# Antibody Fv variants against a bacterial glyoxalase/bleomycin resistance/extradiol dioxygenase family protein

Target (residues given without a prefix): MKLRPYLTYQGSCEAAIDLYKKAFNAELLTISRFEDLQNAELPDFMQRQILQATLRIGETVIRMCDCFGELNDPESERLSIAVECSTAEVEHAFAVLAEYGRVGIPLQKTGFSPCHGVVFDQFGVMWNFIASE

Starting Fv (heavy chain H: and light chain L:, each numbered sequentially): VH: DVQLQESGPSLVKPSQTLSLTCSVTGDSVSSGAWSWIRKFPGNRLEYMGYVMMGDIVLYNPSLKSRISITRDTSKNQYYLDLNSVTTEDTATYYCANLNYYYWGQGTLVTVSA VL: DIVLTQSPATLSVTPGNSVSLSCRASQSVVDFLHWYQQKSHESPRLLIKYVSESMSGIPSRFSGSGSGTDFTLSINSVETEDFGMYFCQQVSQFPFTFGGGTKLEIK

The two are predicted to dock like this:
Amino acid sequence: MKLRPYLTYQGSCEAAIDLYKKAFNAELLTISRFEDLQNAELPDFMQRQILQATLRIGETVIRMCDCFGELNDPESERLSIAVECSTAEVEHAFAVLAEYGRVGIPLQKTGFSPCHGVVFDQFGVMWNFIASE
Amino acid sequence: DVQLQESGPSLVKPSQTLSLTCSVTGDSVSSGAWSWIRKFPGNRLEYMGYVMMGDIVLYNPSLKSRISITRDTSKNQYYLDLNSVTTEDTATYYCANLNYYYWGQGTLVTVSA
Amino acid sequence: DIVLTQSPATLSVTPGNSVSLSCRASQSVVDFLHWYQQKSHESPRLLIKYVSESMSGIPSRFSGSGSGTDFTLSINSVETEDFGMYFCQQVSQFPFTFGGGTKLEIK
Repeated sequence: MKLRPYLTYQGSCEAAIDLYKKAFNAELLTISRFEDLQNAELPDFMQRQILQATLRIGETVIRMCDCFGELNDPESERLSIAVECSTAEVEHAFAVLAEYGRVGIPLQKTGFSPCHGVVFDQFGVMWNFIASE
Repeated sequence: DVQLQESGPSLVKPSQTLSLTCSVTGDSVSSGAWSWIRKFPGNRLEYMGYVMMGDIVLYNPSLKSRISITRDTSKNQYYLDLNSVTTEDTATYYCANLNYYYWGQGTLVTVSA
Repeated sequence: DIVLTQSPATLSVTPGNSVSLSCRASQSVVDFLHWYQQKSHESPRLLIKYVSESMSGIPSRFSGSGSGTDFTLSINSVETEDFGMYFCQQVSQFPFTFGGGTKLEIK
């Protein structure tokens, strides 16, 4: 049994993939688009949207997709993705995500980490950075 | 060849509901996505929302509590209802499909006492 | 909402000359960017979808380029029928916002 984060976007999944490549040096493993279903009843703008993608970030794989309808909770604090990496990696990724995002907790030294902070990226995903070194 | 045509009142009083109909020929509203877009005085366009297959809707958050977009596949029509209008809702209203990007001719709706 | 900023607001040109219209997005829309033309008293017409895909029946003098946040509509050898308003639209993130438009007028 494995658990994987599965992130849902409202048409912006491909832009999120690009952002995470810049923030985390992520690797796109698989990608499929709604046009792969060969369903002519789907509107043209959806044909290029992401049906399913997998992205490697360090030792973790995440799944990502676009949805058709409204997201009921576009920005939620109930779940976040914890990122455990070096201080240099935290500083870089935090800065990239914060550019068009919203800082929740500014990067700071704590009793449990030399560099800790929280940012919501431009798509509403909550990232909790915890430097290990 | 797909054609869309808006119909409805050209004058609506403040606080009333603005109701428009888009009649579609050359394609079926049962598939694809069918939208409403308005153009304010001064050439500002606003995407209002769409209805698509399965009656899935998506509305501009700025209109969320006031807007309803529905369809009637038996008449091959879809509809806009905008509640509680003010003079700020004066605009040319277009129906448009997101399948082949056809627009109706537009209908000017004035909200005035 | 993604803001699209079009520049210039007005572009005066002598027919036969070439022009470029700019559209800048407040955040990346990848290649989910469309260009429309609207002439006086007409409905908008889609010229180019997804940055560079010309619609059927659109003259070859229209072309699009760009990616991410910076996009350009080019019109080579402007003709008198080309005067009017030009709008960009992003379809990356709902609501599918439009730019403020560029008016192309005779010089």

All structures and effects described here were computed by prediction, not measured.

## The target's Glu41, Asp44 and Ser12

The first variant changed H:serine 31 to threonine and H:tyrosine 101 to aspartate. H:Ser31 had rested against Glu41, and H:Tyr101 had lain against Asp44 and hydrogen-bonded to it. Predicted affinity stood far below that of the starting design, which remained the running best. The complex could not be modelled reliably. Replacing a hydrogen-bond donor with a carboxylate beside Asp44 probably introduced repulsion, though the threonine may have contributed.

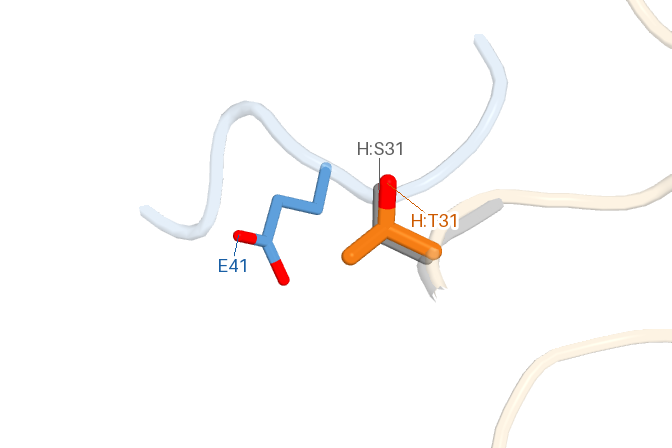
H:serine 31 to threonine beside Glu41, with the old side chain gray, the new one orange and the target blue. In every panel, a dashed line is a polar contact in that particular model; the text follows the consensus of the predictions, so the two can differ.

The next variant combined H:valine 57 to alanine with L:serine 92 to glutamine. H:Val57 had grazed Gly69 and Glu70, while L:Ser92 had shared a backbone hydrogen bond with Ser12. All told, the variant was predicted to bind more strongly, and it became the running best. H:Ala57 made no lasting contact, but L:Gln92 lay against Ser12 and bonded to its backbone. L:Tyr50 gained contacts with Asp44 and Phe45, while the heavy chain lost some with Phe68. The longer glutamine may have helped by covering more surface.

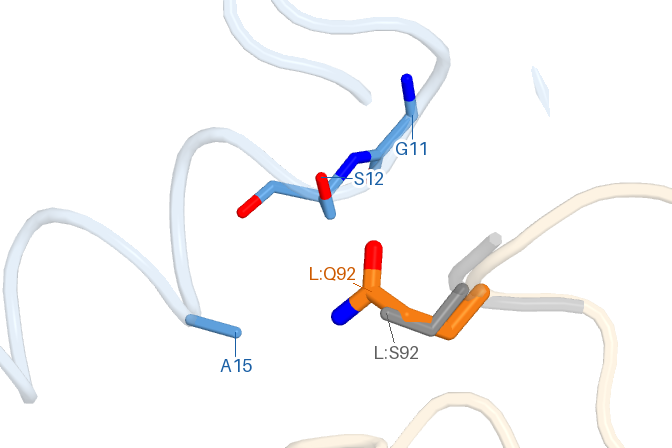
L:serine 92 to glutamine, with Gly11, Ser12 and Ala15.

## CDR-L1 and the surface around the target's Arg48

H:asparagine 99 to aspartate, L:phenylalanine 32 to tryptophan and L:glutamine 92 to asparagine came together. The old residues had, respectively, brushed Pro43 and Asp44, leaned on Arg48, and held Ser12. This binder was a comparable predicted hit to the running best and was not kept. L:Trp32 hydrogen-bonded to Glu14 and met Phe45, Arg48 and Gln49, and L:Asn92 stayed on Ser12. H:Asp99 bonded to the backbone of Asp44 and Phe45 but brought its negative charge near Asp44, so gains and costs may have cancelled.

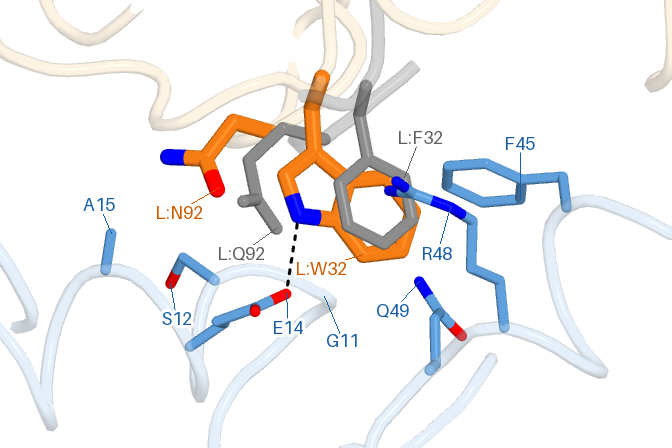
L:phenylalanine 32 to tryptophan and L:glutamine 92 to asparagine, with Ser12, Glu14, Phe45 and Arg48.

L:phenylalanine 32 to tryptophan was then joined by H:methionine 52 to valine and H:methionine 53 to phenylalanine. The old side chains had touched Arg48, Met46 and Glu41, respectively. Modeling suggested that the binder gained affinity, and all three mutations were carried forward. L:Trp32 again reached Glu14, Phe45, Arg48 and Gln49. H:Val52 met Pro43 and Met46, H:Phe53 met Leu42 and Phe68, and L:Asp31 replaced L:Glu53 in a salt bridge with Arg48. Better nonpolar packing and the indole's hydrogen bond were plausible causes, though none was isolated.

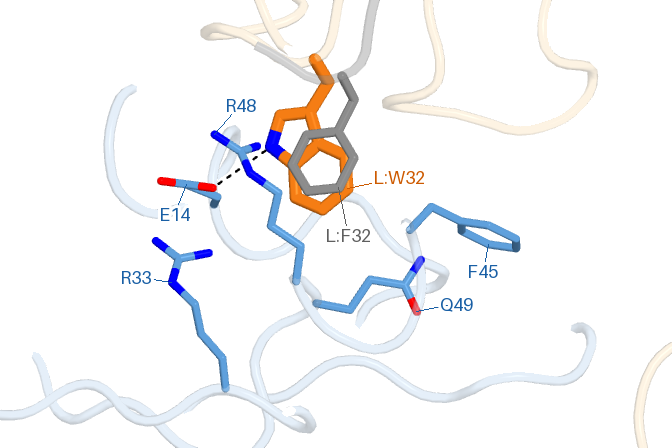
L:phenylalanine 32 to tryptophan among Glu14, Phe45, Arg48 and Gln49.

H:leucine 58 to arginine altered a contact with Glu70, while L:tryptophan 32 to arginine replaced the ring between Glu14 and Arg48. Computed affinity fell below that of the running best. The arginines formed salt bridges, H:Arg58 with Glu70 and L:Arg32 with Glu14. However, L:Arg32 also approached the positive Arg33 and gave up the ring's packing, which probably outweighed the new ion pairs.

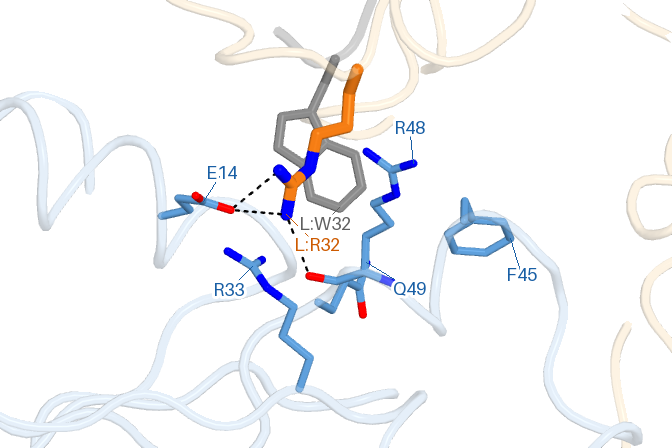
L:tryptophan 32 to arginine, with Glu14, Arg33, Phe45 and Arg48.

Another variant paired H:asparagine 99 to histidine with L:aspartate 31 to isoleucine. H:Asn99 had only skimmed Pro43 and Asp44, and L:Asp31 had paired with Arg48 while sitting near Glu14. The variant was expected to bind much more weakly. H:His99 touched Pro43 and bonded to the Asp44 backbone, but L:Ile31 found no partner. Arg48 returned to L:Glu53 and lay near the like charge of L:Lys49. Losing the aspartate's salt bridge may have hurt, as may the histidine's bulk.

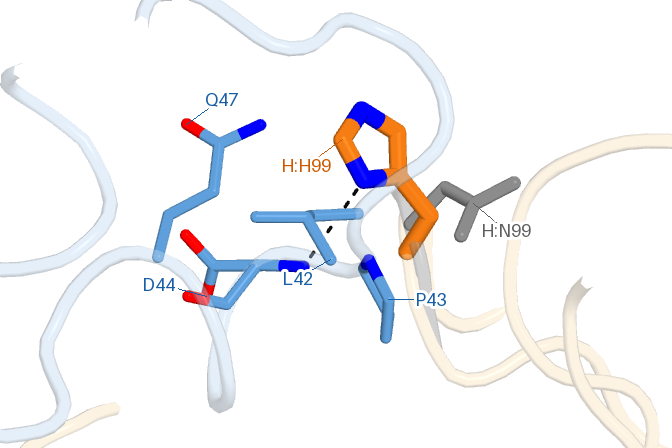
H:asparagine 99 to histidine, with Leu42, Pro43 and Asp44.

## The target's Glu41 to Met46 stretch

H:glycine 32 to leucine and H:alanine 33 to leucine enlarged two small residues. The glycine had shared a backbone hydrogen bond with Glu41, and the alanine had sat against Pro43. This binder was a weaker predicted hit than the running best. H:Leu33 reached Pro43, Phe45 and Met46, but H:Leu32 lost the Glu41 bond and H:Tyr101 let go of Asp44. The extra bulk probably displaced this closely fitted stretch.

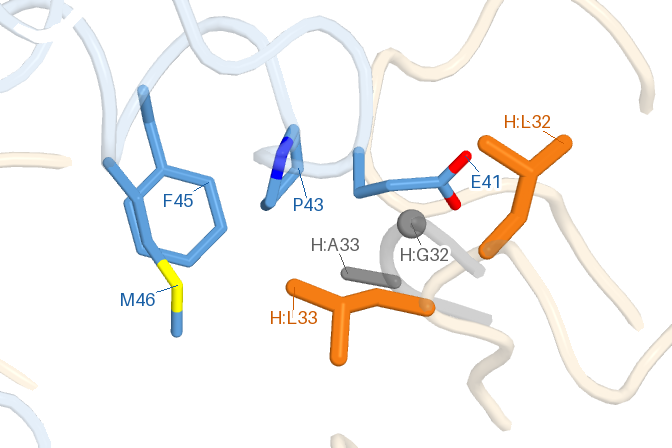
H:glycine 32 to leucine and H:alanine 33 to leucine, with Glu41, Pro43, Phe45 and Met46.

H:tyrosine 101 to glutamate and L:tyrosine 50 to valine replaced two rings that hydrogen-bonded to Asp44, the latter also lying against Arg48. Modeling suggested a large loss of affinity and gave no dependable arrangement of the complex. Asp44 had presumably lost both hydroxyl partners and acquired a negative neighbour.

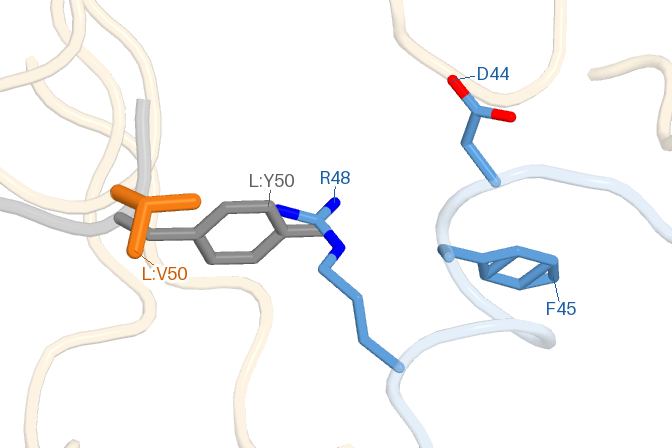
L:tyrosine 50 to valine, with Asp44, Phe45 and Arg48.

## The light-chain loops and their heavy-chain neighbours

One variant carried L:glutamine 27 to asparagine, L:tryptophan 32 to threonine and L:tyrosine 50 to tryptophan. L:Gln27 had touched the target's Tyr100, and the two aromatics had flanked Arg48 while bonding to Glu14 and Asp44. Predicted affinity stood far below that of the running best. The binding position was too uncertain to read contacts from, but threonine seemed too small to replace the indole, and tryptophan at L:50 lacked the hydroxyl.

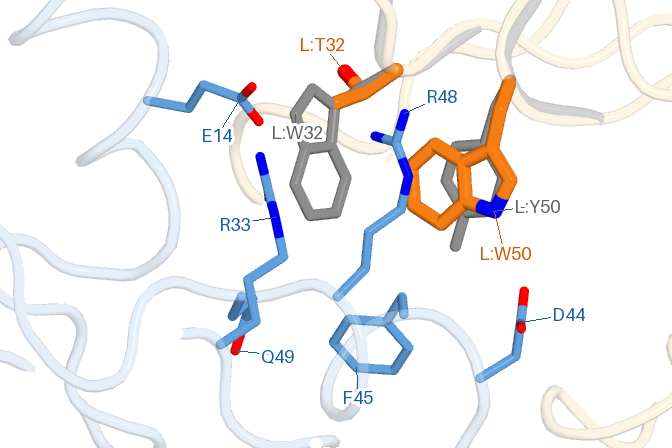
L:tyrosine 50 to tryptophan and L:tryptophan 32 to threonine, laid onto the earlier design's pose, with Glu14, Asp44, Phe45 and Arg48.

L:glutamine 27 to leucine and L:tryptophan 32 to serine revisited the contacts with the target's Tyr100 and the Glu14–Arg48 surface. Overall, the variant was predicted to bind much more weakly. L:Leu27 still touched Tyr100, whereas L:Ser32 reached nothing consistently and L:Val30 left Glu14. The missing indole was the likelier cause.

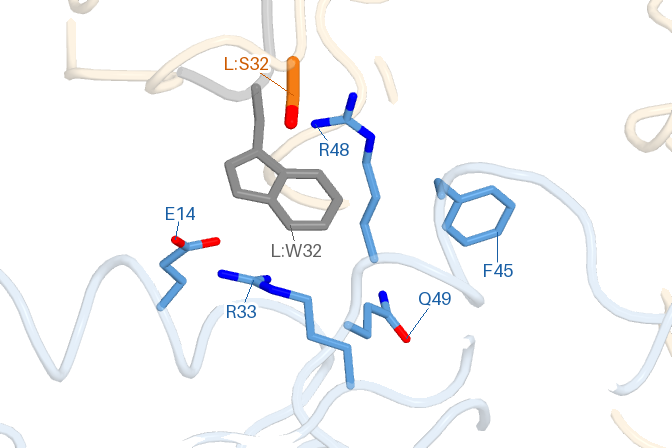
L:tryptophan 32 to serine, with Glu14, Phe45, Arg48 and Gln49.

H:leucine 98 to isoleucine came with L:valine 30 to tyrosine. H:Leu98 had touched Phe45 and shared a backbone hydrogen bond with Asp44, while L:Val30 had rested on Glu14 and Ala15. The binder was a far weaker predicted hit. H:Ile98 met Pro43 and Phe45 without the backbone bond. L:Tyr30 touched Ala15 and bonded to Asp18, but L:Ser26 and L:Gln27 lost the target's Tyr100. Branching near the backbone at H:98, or bulk at L:30, may have shifted the loops.

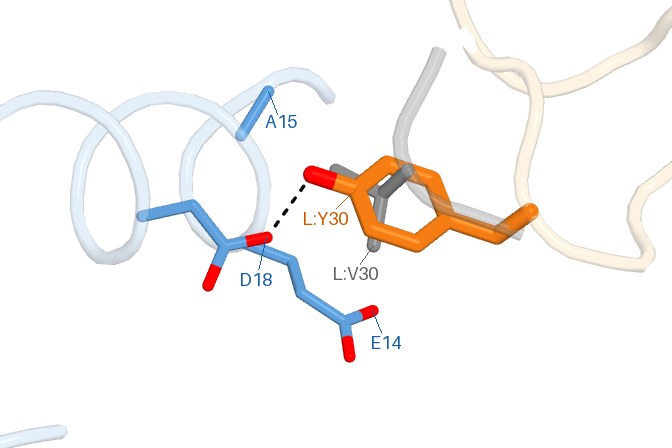
L:valine 30 to tyrosine, with Glu14, Ala15 and Asp18.

## The heavy-chain loops and the edges of the site

H:glycine 32 to phenylalanine and H:phenylalanine 53 to tryptophan altered the residues that had bonded to Glu41 and lain on Leu42 and Phe68. In the model, the binder lost affinity. H:Phe32 kept the backbone bond and added packing against Glu41. H:Trp53 touched Glu41 and Leu42 but not Phe68, and H:Val52 lost Pro43. The larger rings may have fitted the nonpolar patch less well.

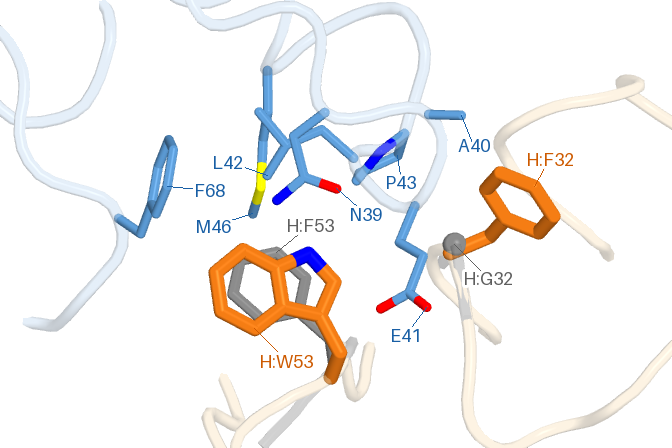
H:phenylalanine 53 to tryptophan and H:glycine 32 to phenylalanine, with Glu41, Leu42, Pro43 and Phe68.

H:glycine 32 to alanine, H:tyrosine 101 to phenylalanine and L:serine 28 to leucine followed. The old residues had bonded to Glu41, bonded to Asp44 and brushed Ala15, respectively. Computed affinity stood far below that of the running best, and no trustworthy complex emerged. Losing the hydroxyl beside Asp44 was a plausible cause shared by every H:101 replacement, though each had come with other mutations.

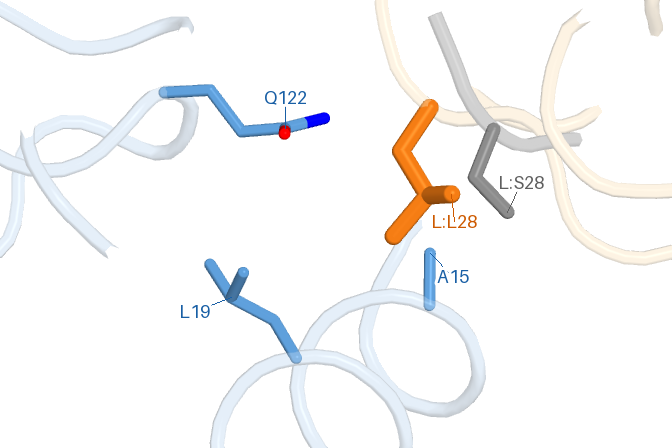
L:serine 28 to leucine, with Ala15, Leu19 and Gln122.

H:leucine 58 to arginine returned alongside L:glutamine 92 to asparagine. H:Leu58 had touched Glu70, and L:Gln92 had lain on Ser12 and Ala15. All told, the variant was predicted to bind more strongly and became the running best. H:Arg58 stayed against Glu70 and hydrogen-bonded to the Gln10 backbone. L:Asn92 only skimmed Gly11, Ser12 and Ala15, while L:Gln27 gained a bond to Gln122. The added hydrogen bonds may explain the gain, which also suggested that the earlier double-arginine variant had suffered mainly at L:32.

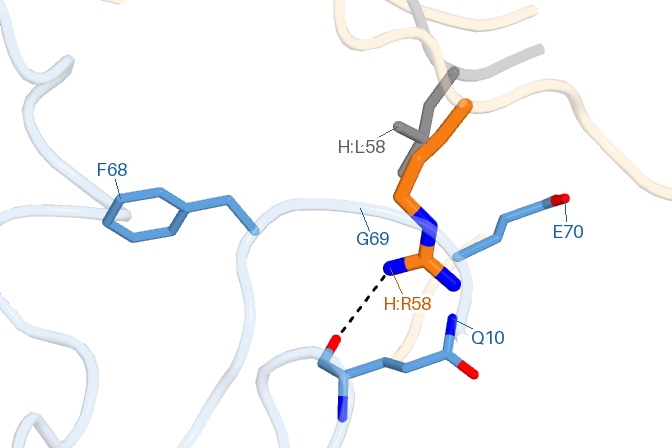
H:leucine 58 to arginine, with Gln10, Phe68, Gly69 and Glu70.

H:serine 31 to lysine and H:asparagine 99 to aspartate changed a contact with Glu41 and a glancing one with Pro43 and Asp44. This binder was a weaker predicted hit than the running best. H:Lys31 touched Glu41 without forming a salt bridge. H:Asp99 bonded to the Asp44 backbone but sat near its charge, while H:Tyr101 lost Asp44 and L:Tyr50 no longer lay against it. The new carboxylate probably disturbed these tyrosines.

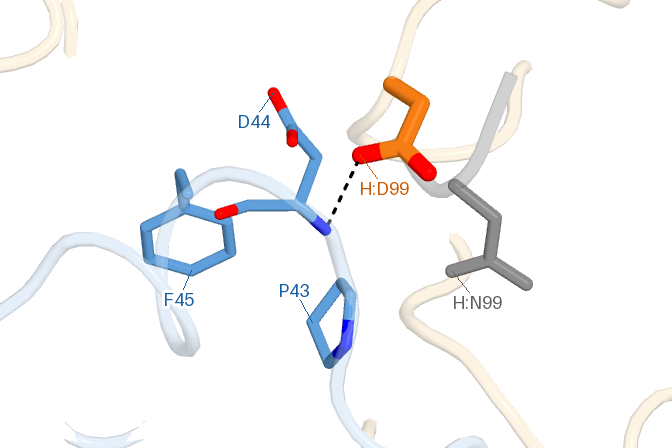
H:asparagine 99 to aspartate, with Pro43, Asp44 and Phe45.

H:glycine 32 to glutamate, H:tyrosine 50 to isoleucine and H:valine 52 to glycine were combined. H:Gly32 had bonded to Glu41, and the other two had together covered Pro43, Phe45 and Met46. Modeling suggested a large loss of affinity, with no well-defined placement on the target. Stripping the nonpolar cover and adding a negative charge near Glu41 could both have contributed.

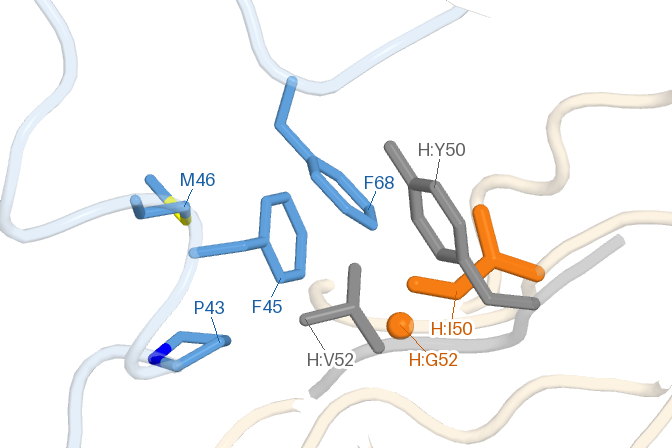
H:tyrosine 50 to isoleucine and H:valine 52 to glycine, with Pro43, Phe45, Met46 and Phe68.

H:serine 30 to alanine accompanied H:asparagine 99 to aspartate. H:Ser30 had made no lasting contact, and H:Asn99 had skimmed Pro43 and Asp44. Predicted affinity stood below that of the running best. H:Ala30 stayed clear of the target, while H:Asp99 again bonded to the Asp44 backbone near its charge, and H:Tyr101 and L:Tyr50 lost their packing there. The repeated pattern pointed to the aspartate.

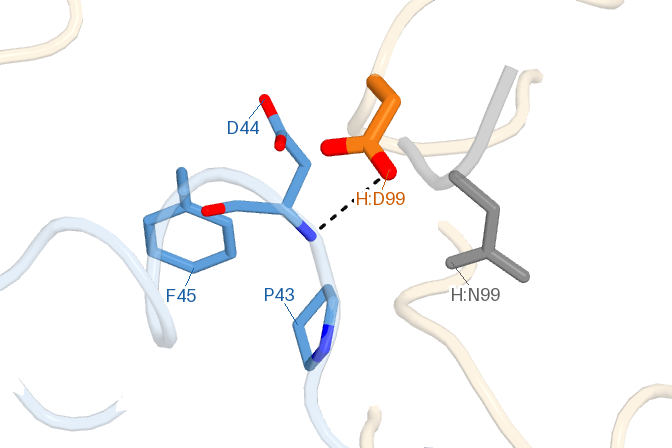
H:asparagine 99 to aspartate, with Pro43, Asp44 and Phe45, the old binder laid onto the new pose.

## The whole interface

The best design overall carried H:Val52, H:Phe53, H:Ala57, H:Arg58, L:Trp32 and L:Asn92. It was predicted to bind far more strongly than the starting design, with a confidently modelled interface.

Final Fv: VH: DVQLQESGPSLVKPSQTLSLTCSVTGDSVSSGAWSWIRKFPGNRLEYMGYVVFGDIARYNPSLKSRISITRDTSKNQYYLDLNSVTTEDTATYYCANLNYYYWGQGTLVTVSA VL: DIVLTQSPATLSVTPGNSVSLSCRASQSVVDWLHWYQQKSHESPRLLIKYVSESMSGIPSRFSGSGSGTDFTLSINSVETEDFGMYFCQQVNQFPFTFGGGTKLEIK

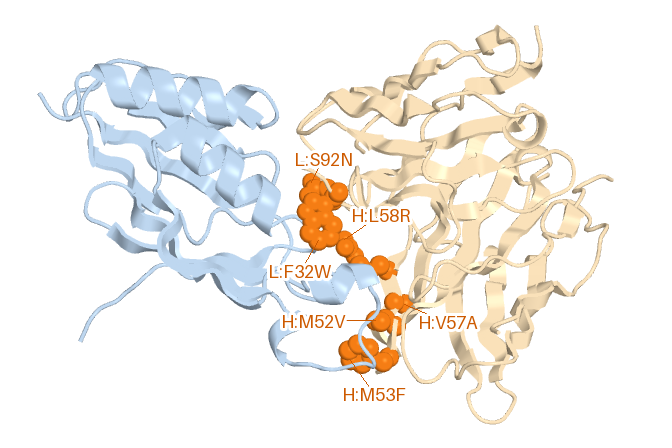
The final complex, with the target pale blue, the binder pale orange and side chains that differ from the start as orange spheres.

The predictions favored a close fit along the target's Glu41 to Met46, although no mutation was tested alone. That meant small residues at H:32 and H:33, and nonpolar cover for Leu42, Pro43, Phe45, Met46 and Phe68 from H:Tyr50, H:Val52, H:Phe53, H:Leu98 and L:Phe96. Asp44 was best served by the hydroxyls of H:Tyr101 and L:Tyr50 and the positive charge of L:Lys49.

Between Glu14 and Arg48, the predictions favored a large aromatic hydrogen-bond donor at L:32, flanked by a compact L:Val30 and by L:Asp31 paired with Arg48. At the edges, they favored polar side chains reaching Gln10 and Gln122, namely H:Arg58 and L:Gln27. They argued against carboxylates near Asp44, bulk at H:32, H:33 or L:30, small or positive residues at L:32, and extra contacts gained at the expense of this core.